# Side-chain replacements in a minibinder against an archaeal MJ1316 domain

The binder covers a surface of the archaeal MJ1316 RNA cyclic group end recognition domain-containing protein where loops, strands and short helical segments meet. Aromatic rings, prolines and glycines lie there beside polar and charged side chains.

Target sequence: MVYPREVLNKFKWTDGESLDDATIWYIHRGSPGDIMAISGRRIKNLGPGFFEVDDATIPYHRILRIEYRGEVVFDKEVESARQEKDSTTQQ

Starting minibinder, 90 residues: RYRKYRNLFRRMIRLFRRNRNRFKRRLRRRKGISYMNVQFIIEALETLANSQDEARREQLLEDLADFVEEFPEEAEELEELVEELEEEEQ

Computed backbone of the complex, before any changes:
């Protein structure tokens, strides 16, 4: 299973990559559709259980999607469908 | 919706308040719970144990309910730990 924190940390600490090139979609109540998209540049801290954006502290499990340099690198629905398919393959 | 899990979360907060270090140690040693979710649970409980901000508390309780629904096997391990700690108090 791919975890969003590991994806973001890779971009932050790998030479030739940058968190600034990532776009993160997450659940945010109060925005249209309750979804917000931000540049990784706005992430102030990658905590162990939450990440910080501006003045908000958000758990990683609210992340719906991460794009990096135009490529989808994490998608919660894809991961959920993969999990659900694995559970039903025993039929 | 965290109301379905309200009893579990109240028990977790109570246990955490009584012995924060023991709860953290036992949680970190639990092999069935991922490091990422251990850290999330600890940070949530530290805030829930100290915060008077109802909006922040409600958000964290919803985050915990989302965790239970997304990671049911880990949530089961967490509930078993809670039961073990409660039995040790008796």
């Amino acid at each position: 299973m791919v975890y969003p924190r590991e994806v973001l940390n890779k971009f932050k600490w790998t030479d030739g990559e940058s968190l600034d090139d990532a776009t993160i979609w997450y659940i945010h109540r109060g925005s249209p559709g309750d979804i917000m998209a931000i540049s990784g540049r706005r992430i102030k801290n990658l905590g162990p259980g939450f990440f910080e954006v501006d003045d908000a502290t958000i758990p990683y499990h609210r992340i719906l999607r991460i794009e990096y340099r135009g490529e989808v690198v994490f998608d919660k629905e894809v991961e959920s469908a993969r999990q659900e398919k694995d559970s039903t393959t025993q039929q | 919706r965290y109301r379905k899990y309200r009893n579990l979360f109240r028990r977790m907060i109570r246990l955490f308040r009584r012995n924060r270090n023991r709860f953290k140690r036992r949680l970190r040693r639990r092999k069935g719970i991922s490091y990422m979710n251990v850290q999330f649970i600890i940070e949530a409980l530290e805030t829930l144990a100290n915060s008077q901000d109802e909006a922040r508390r409600e958000q964290l309780l919803e985050d915990l309910a989302d965790f239970v629904e997304e990671f049911p096997e880990e949530a089961e391990e967490l509930e078993e730990l809670v039961e073990e700690l409660e039995e040790e108090e008796q």

All structures and outcomes here express a computational view of the interface, and none is a laboratory measurement. Each candidate is made from the current lead, initially the starting design, and compared with it. Residues belong to the binder unless identified as the target's.

## 1. M36Y + Q39M + F40W + L60K

This candidate is a predicted loss. In the starting design, M36 rests on target Y3, Q39 on target P48, L60 on target F50, and F40 on target F50, P59 and H61. The candidate cannot be placed reliably. Larger rings and a new charge may fit this largely nonpolar patch poorly.

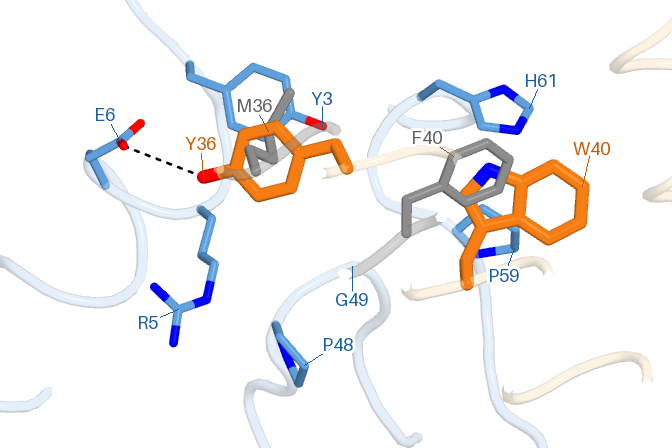
F40W and M36Y near target Y3, P48, P59 and H61, with old side chains gray, new ones orange and target residues blue. These views use one predicted model apiece and draw its polar contacts as dashes; the text goes by what most predictions agree on, which may be fewer bonds.

## 2. R30L + M36Q + E43Q + Q59E

The calculation strongly favors this set, which becomes the current lead. On helix 3, Q36 keeps methionine's contact with target Y3, reaches target R5 and Y60, and hydrogen-bonds to that arginine's backbone. Q43 stays against target F50 and trades packing on target P48 for a hydrogen bond to the target G49 backbone. Positions 30 and 59 make little or no contact, while E74 gains a bond to target Y3. Glutamine's amide can both donate and accept hydrogen bonds, which plausibly suits exposed backbone, but no replacement is isolated.

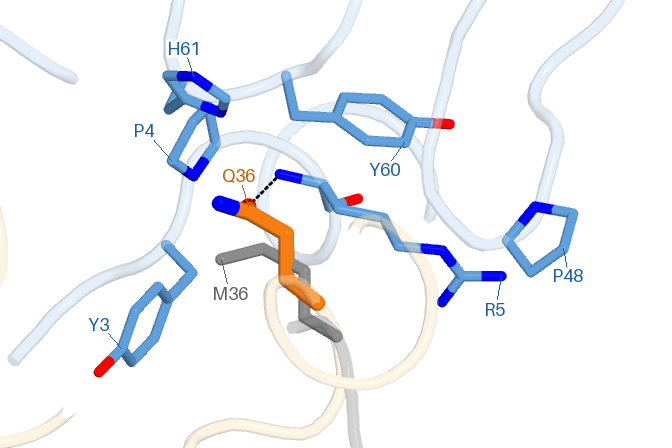
M36Q with target Y3, P4, R5 and Y60.

## 3. F40Y + D63H

A large predicted loss follows, with no dependable binding arrangement. Tyrosine adds a hydroxyl where F40 lies against target F50, P59 and H61, and histidine removes the charge behind D63's salt bridge to target R62. Either could be responsible.

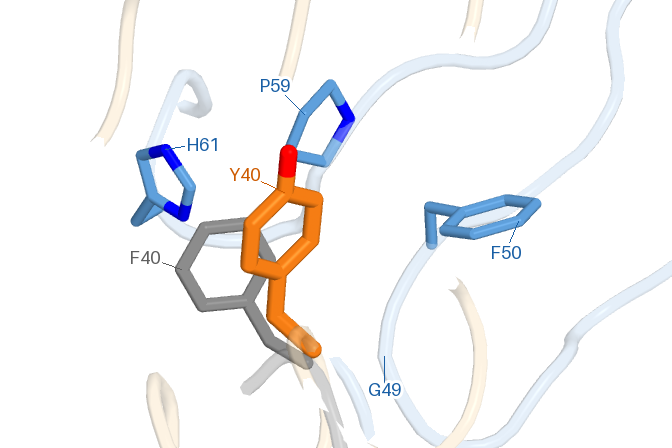
F40Y with target G49, F50, P59 and H61.

## 4. E70A + E74R

The pair is strongly disfavored. In the current lead, E70 pairs with target K76, and E74 on helix 5 hydrogen-bonds to target Y3. Both carboxylates disappear, but the candidate's placement is too uncertain to show what matters.

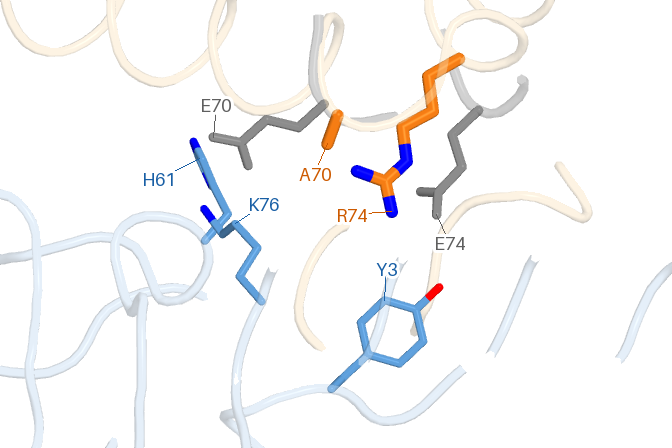
E70A and E74R laid onto the earlier design's pose, with target Y3, H61 and K76.

## 5. D63L + E70I

These helix 4 replacements bring a predicted gain and are carried forward. Position 63 gives up its salt bridge to target R62 and its backbone hydrogen bond with target H61, and leucine lies against target T57 and P59. I70 loses the pairing with target K76 and only grazes target H61.

The binder shifts: F40 reaches target G49 and Q43 bonds to the target F50 backbone, while Q36 leaves target R5. Nonpolar packing and a closer fit to the target loop may outweigh the lost charge pairs.

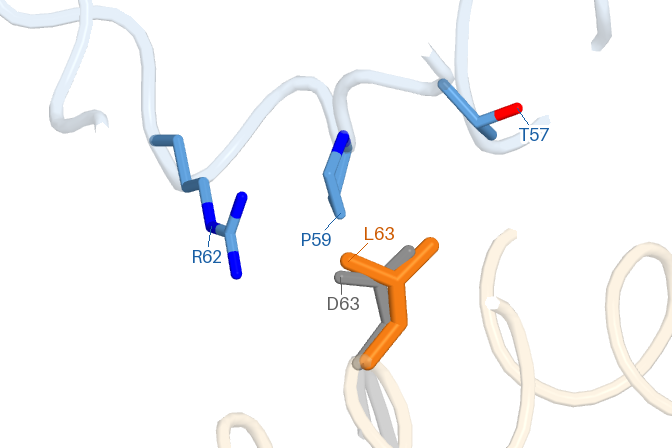
D63L, with the old binder laid onto the new pose, beside target T57, P59 and R62.

## 6. R1W + A44I + R56T + F71L

The result is a large predicted loss, and the complex is poorly defined. R1W removes a like charge near target R29, and A44I adds bulk beside target F50. Threonine cannot reproduce R56's salt bridge to target E52, and leucine replaces the ring that meets target H61. These effects cannot be separated.

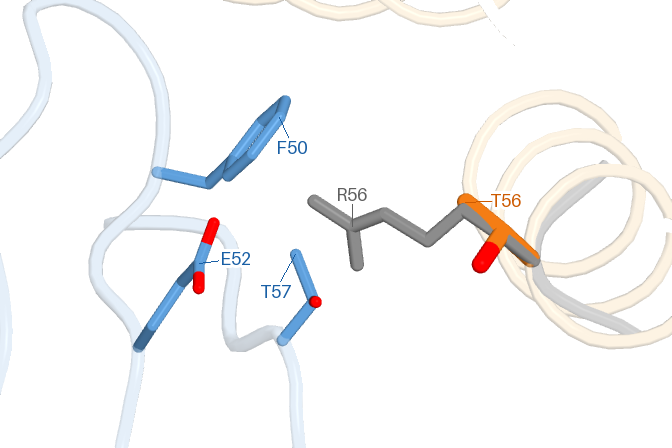
R56T superposed on the earlier design's pose, with target F50, E52 and T57.

## 7. Q43E + E59Q

The calculation strongly disfavors this exchange. Q43 lies along target G47 to F50 and bonds to the backbone there, whereas E43 retains only packing on target F50. Q59 loses glutamate's hydrogen bonds to target T57, and R56 lets go of target E52 and T57. Contacts gained elsewhere apparently do not compensate.

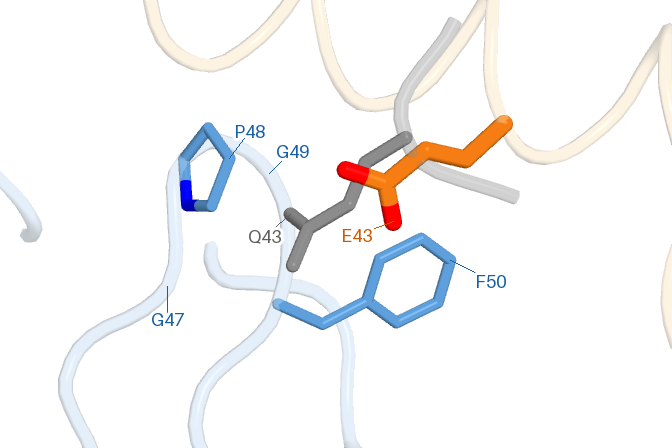
Q43E with target G47, P48, G49 and F50.

## 8. N37Y + L63N

This candidate shows a large predicted loss and has no trustworthy placement. Tyrosine adds bulk where N37 skims target H61, and asparagine puts a polar group where L63 covers target T57 and P59. Crowding and lost nonpolar packing are both plausible causes.

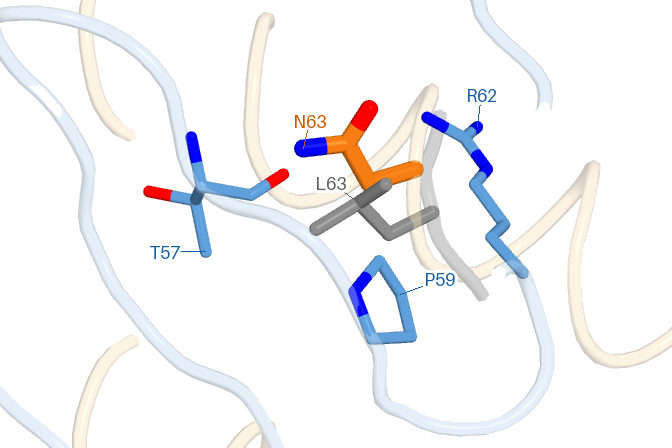
L63N laid onto the earlier design's pose, with target T57, P59 and R62.

## 9. Q43E + E76Q

The combination is heavily disfavored. E43 keeps the backbone bond to target G49 but loses that to target F50. R56's links to target E52 and T57 vanish, as does E59's bond to the target T57 backbone. Position 76 has no lasting contact in either form, so suspicion falls on Q43E, without proof.

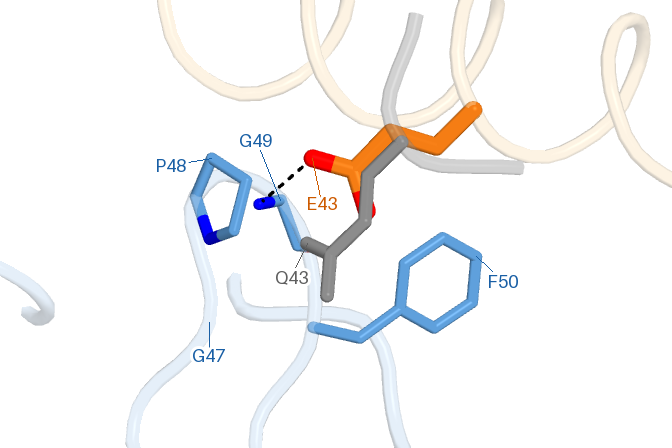
Q43E beside target G47 through F50.

## 10. V68M + I70D

The calculation favors this pair, making it the current lead. Position 68 has no steady target contact before or after, and position 70 goes from brushing target H61 to brushing target R62. Q36 gains packing on target H61. An acid near arginine may help, but these contacts do not clearly explain the gain.

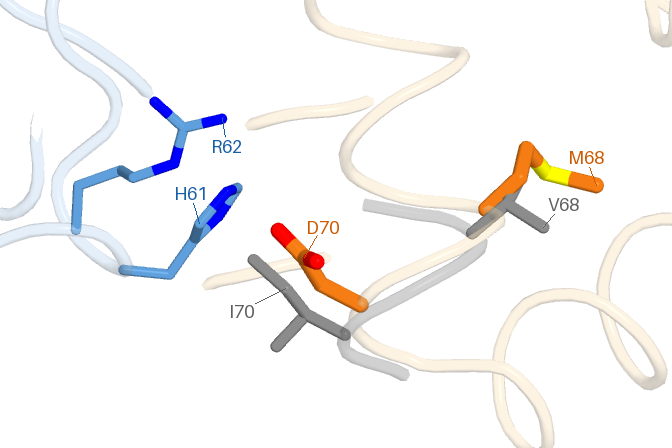
I70D and V68M with target H61 and R62.

## 11. L8F + N19D

The prediction is essentially unchanged, and the current lead stays. Neither position 8 in helix 1 nor position 19 in a loop engages the target steadily, with the old side chain or the new.

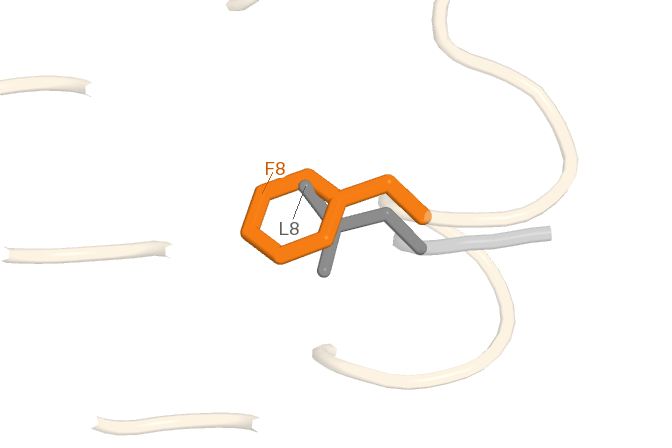
L8F, with no target residue close enough to draw.

## 12. R6L + R17K + Q43E + E54P

This set comes out about level and is not adopted. Positions 6, 17 and 54 remain off the interface. Here E43 preserves glutamine's packing and its backbone bonds to target G49 and F50. Glutamate thus seems tolerable when that network survives, although why it survives here is unclear.

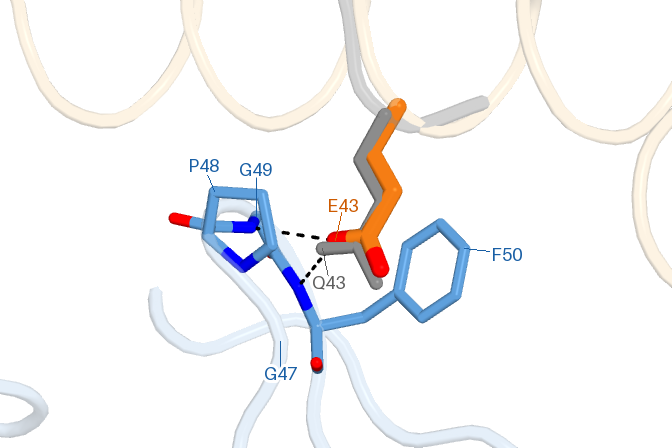
Q43E alongside target G47, P48, G49 and F50.

## 13. Q43K + D66E + D70E + F71A

A large predicted loss results, leaving the binder's position unresolved. Lysine lacks the amide that Q43 offers the target backbone, and alanine removes F71's ring from target H61. The acids near target R62 both lengthen, including the salt-bridging D66. Any of these could contribute.

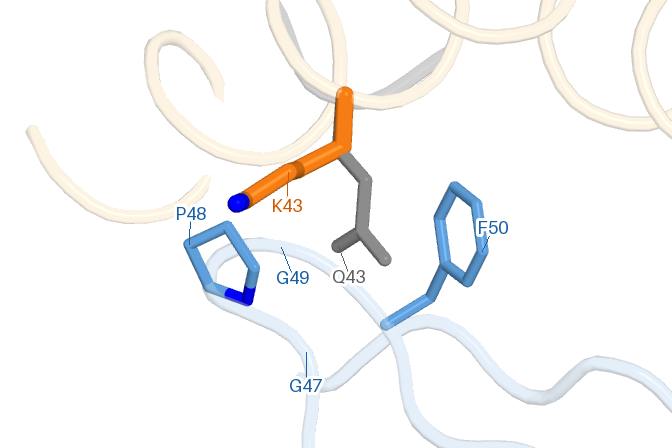
Q43K superposed on the earlier design's pose, with target G47 through F50.

## 14. Y35I + Q36I + F40K + E59I

These replacements are strongly disfavored, and no reliable complex emerges. In the current lead, Y35 meets target Y3, and Q36 meets target P4, Y60 and H61. Besides altering both, the candidate puts a charge in F40's nonpolar site and removes the carboxylate that bonds to target T57, probably disturbing several anchors together.

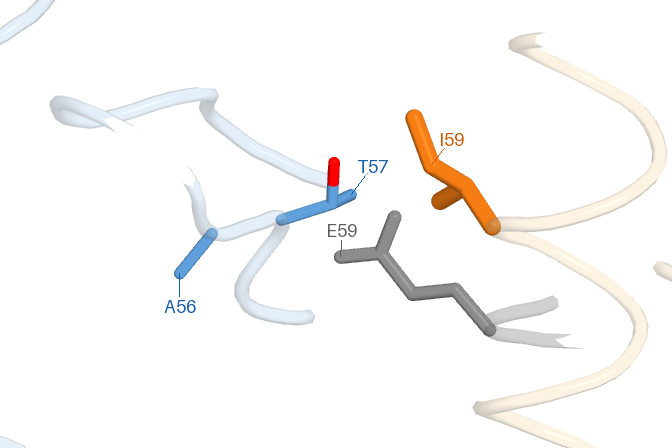
E59I with target A56 and T57.

## 15. R3K + R17K + I41V + T47V

The calculation registers no appreciable change, so the current lead is retained. Positions 3, 17 and 41 make no persistent target contact, and valine at 47 skims target F50 as threonine does. Modest changes at the margin appear tolerated.

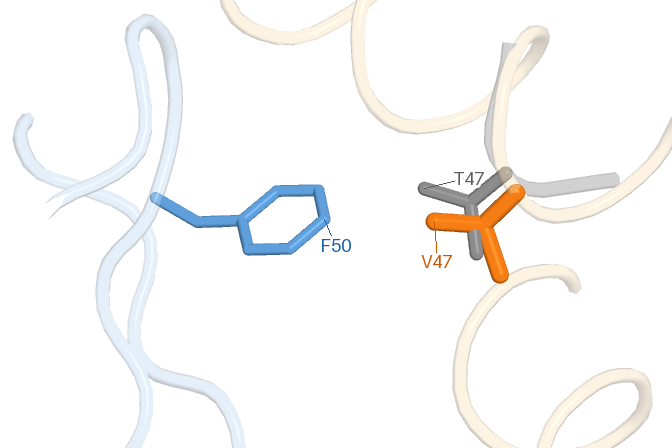
T47V beside target F50.

## 16. T47S + R56K + E59Q + D66G

This set gives a predicted loss. S47 remains marginal, K56 keeps arginine's links to target E52 and T57, and Q59 still bonds to target T57 while its backbone partner becomes target D55. G66 forfeits the salt bridge to target R62. That loss, with glycine's tendency to loosen helices, is a possible explanation.

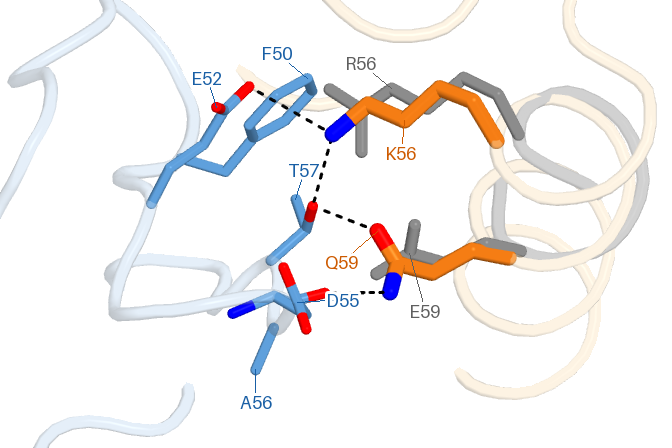
E59Q and R56K with target E52, D55 and T57.

## 17. D70W + F71T

The predicted loss is large. W70 lies against target I27 and R29, where aspartate only brushes target R62, while T71 gives up phenylalanine's contact with target H61. The new packing may fail to replace the old, or may itself be unfavorable.

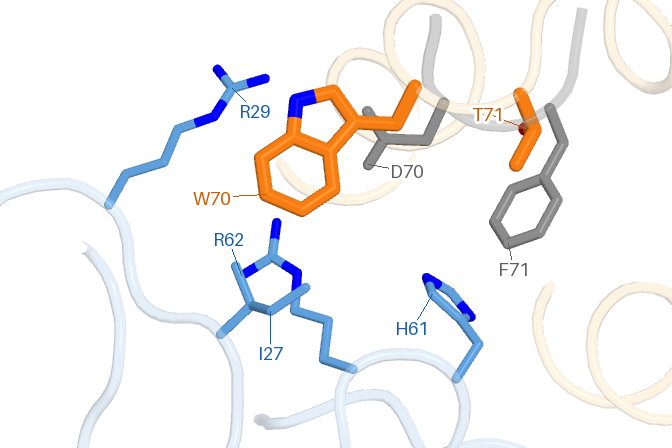
D70W and F71T with target I27, R29, H61 and R62.

## 18. F40I + R56M

The calculation heavily disfavors the pair and finds no convincing placement. Branched isoleucine lacks the flat ring that spans target G49, F50, P59 and H61. Methionine cannot supply arginine's salt bridge to target E52 or its hydrogen bond to target T57. Lost shape, lost charge or both may be the cause.

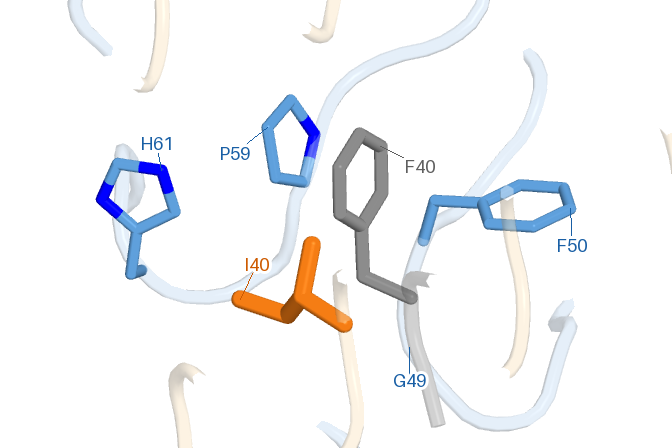
F40I with target G49, F50, P59 and H61.

## 19. R1D + A44I + E59N + L63N

This combination produces a large predicted loss. D1 has no steady contact, I44 moves against target F50, and N59 keeps the bonds to target T57. N63 still meets target P59 and adds hydrogen bonds to target T57 and R62. However, F40 loses target F50 and R56 loses target T57, suggesting that the new contacts displace more useful ones.

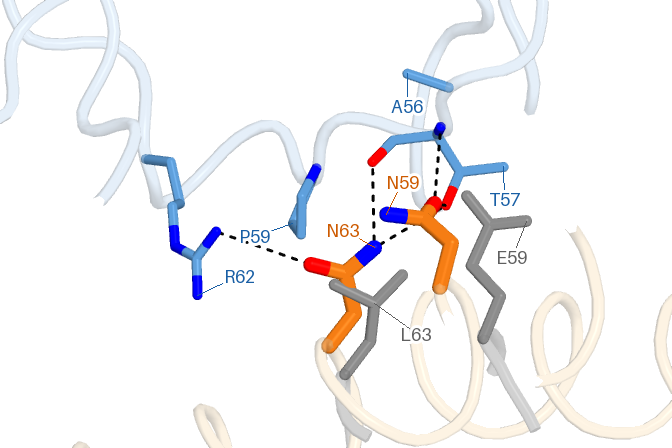
L63N and E59N with target A56, T57, P59 and R62.

## The final design and what the target favors

Candidate 10 is the best design overall, with a large predicted gain over the start and a confidently modelled interface. It carries R30L + M36Q + E43Q + Q59E + D63L + V68M + E70D.

Final sequence: RYRKYRNLFRRMIRLFRRNRNRFKRRLRRLKGISYQNVQFIIQALETLANSQDEARREELLELLADFMEDFPEEAEELEELVEELEEEEQ

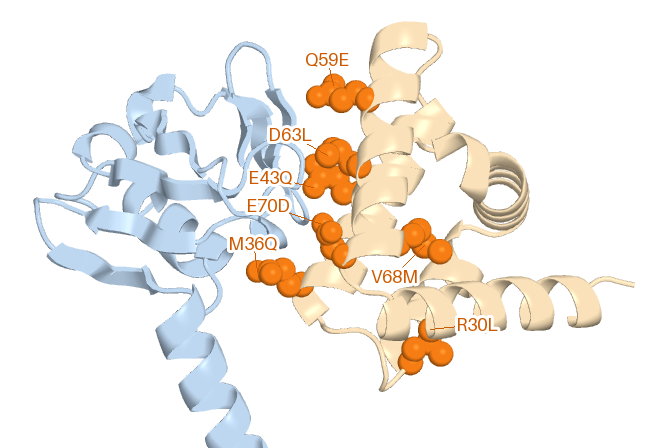
The final complex, with the target pale blue, the binder pale orange and side chains that differ from the start as orange spheres.

The predictions favor a nonpolar center built from binder helices 3 and 4: phenylalanine at 40 across target G49, F50, P59 and H61, leucine at 60 on target F50, and leucine at 63 on target T57 and P59. Aromatic Y35 and F71 extend the packing to target Y3 and H61, respectively.

Around this center they favor polar side chains with specific partners. Q43 bonds to the backbone of target G49 and F50, Q36 lies against target P4, Y60 and H61, and N37 bonds to target H61. A positive residue at 56 pairs with target E52, E59 bonds to target T57, and D66 pairs with target R62.

Because the replacements come in groups, preferences at single positions remain inferences. The calculation disfavors every candidate that replaces F40 or F71 or puts asparagine or histidine at 63, and it tolerates glutamate at 43 only where the backbone bonds persist. A new contact is best avoided when it costs the central packing or the polar links around it.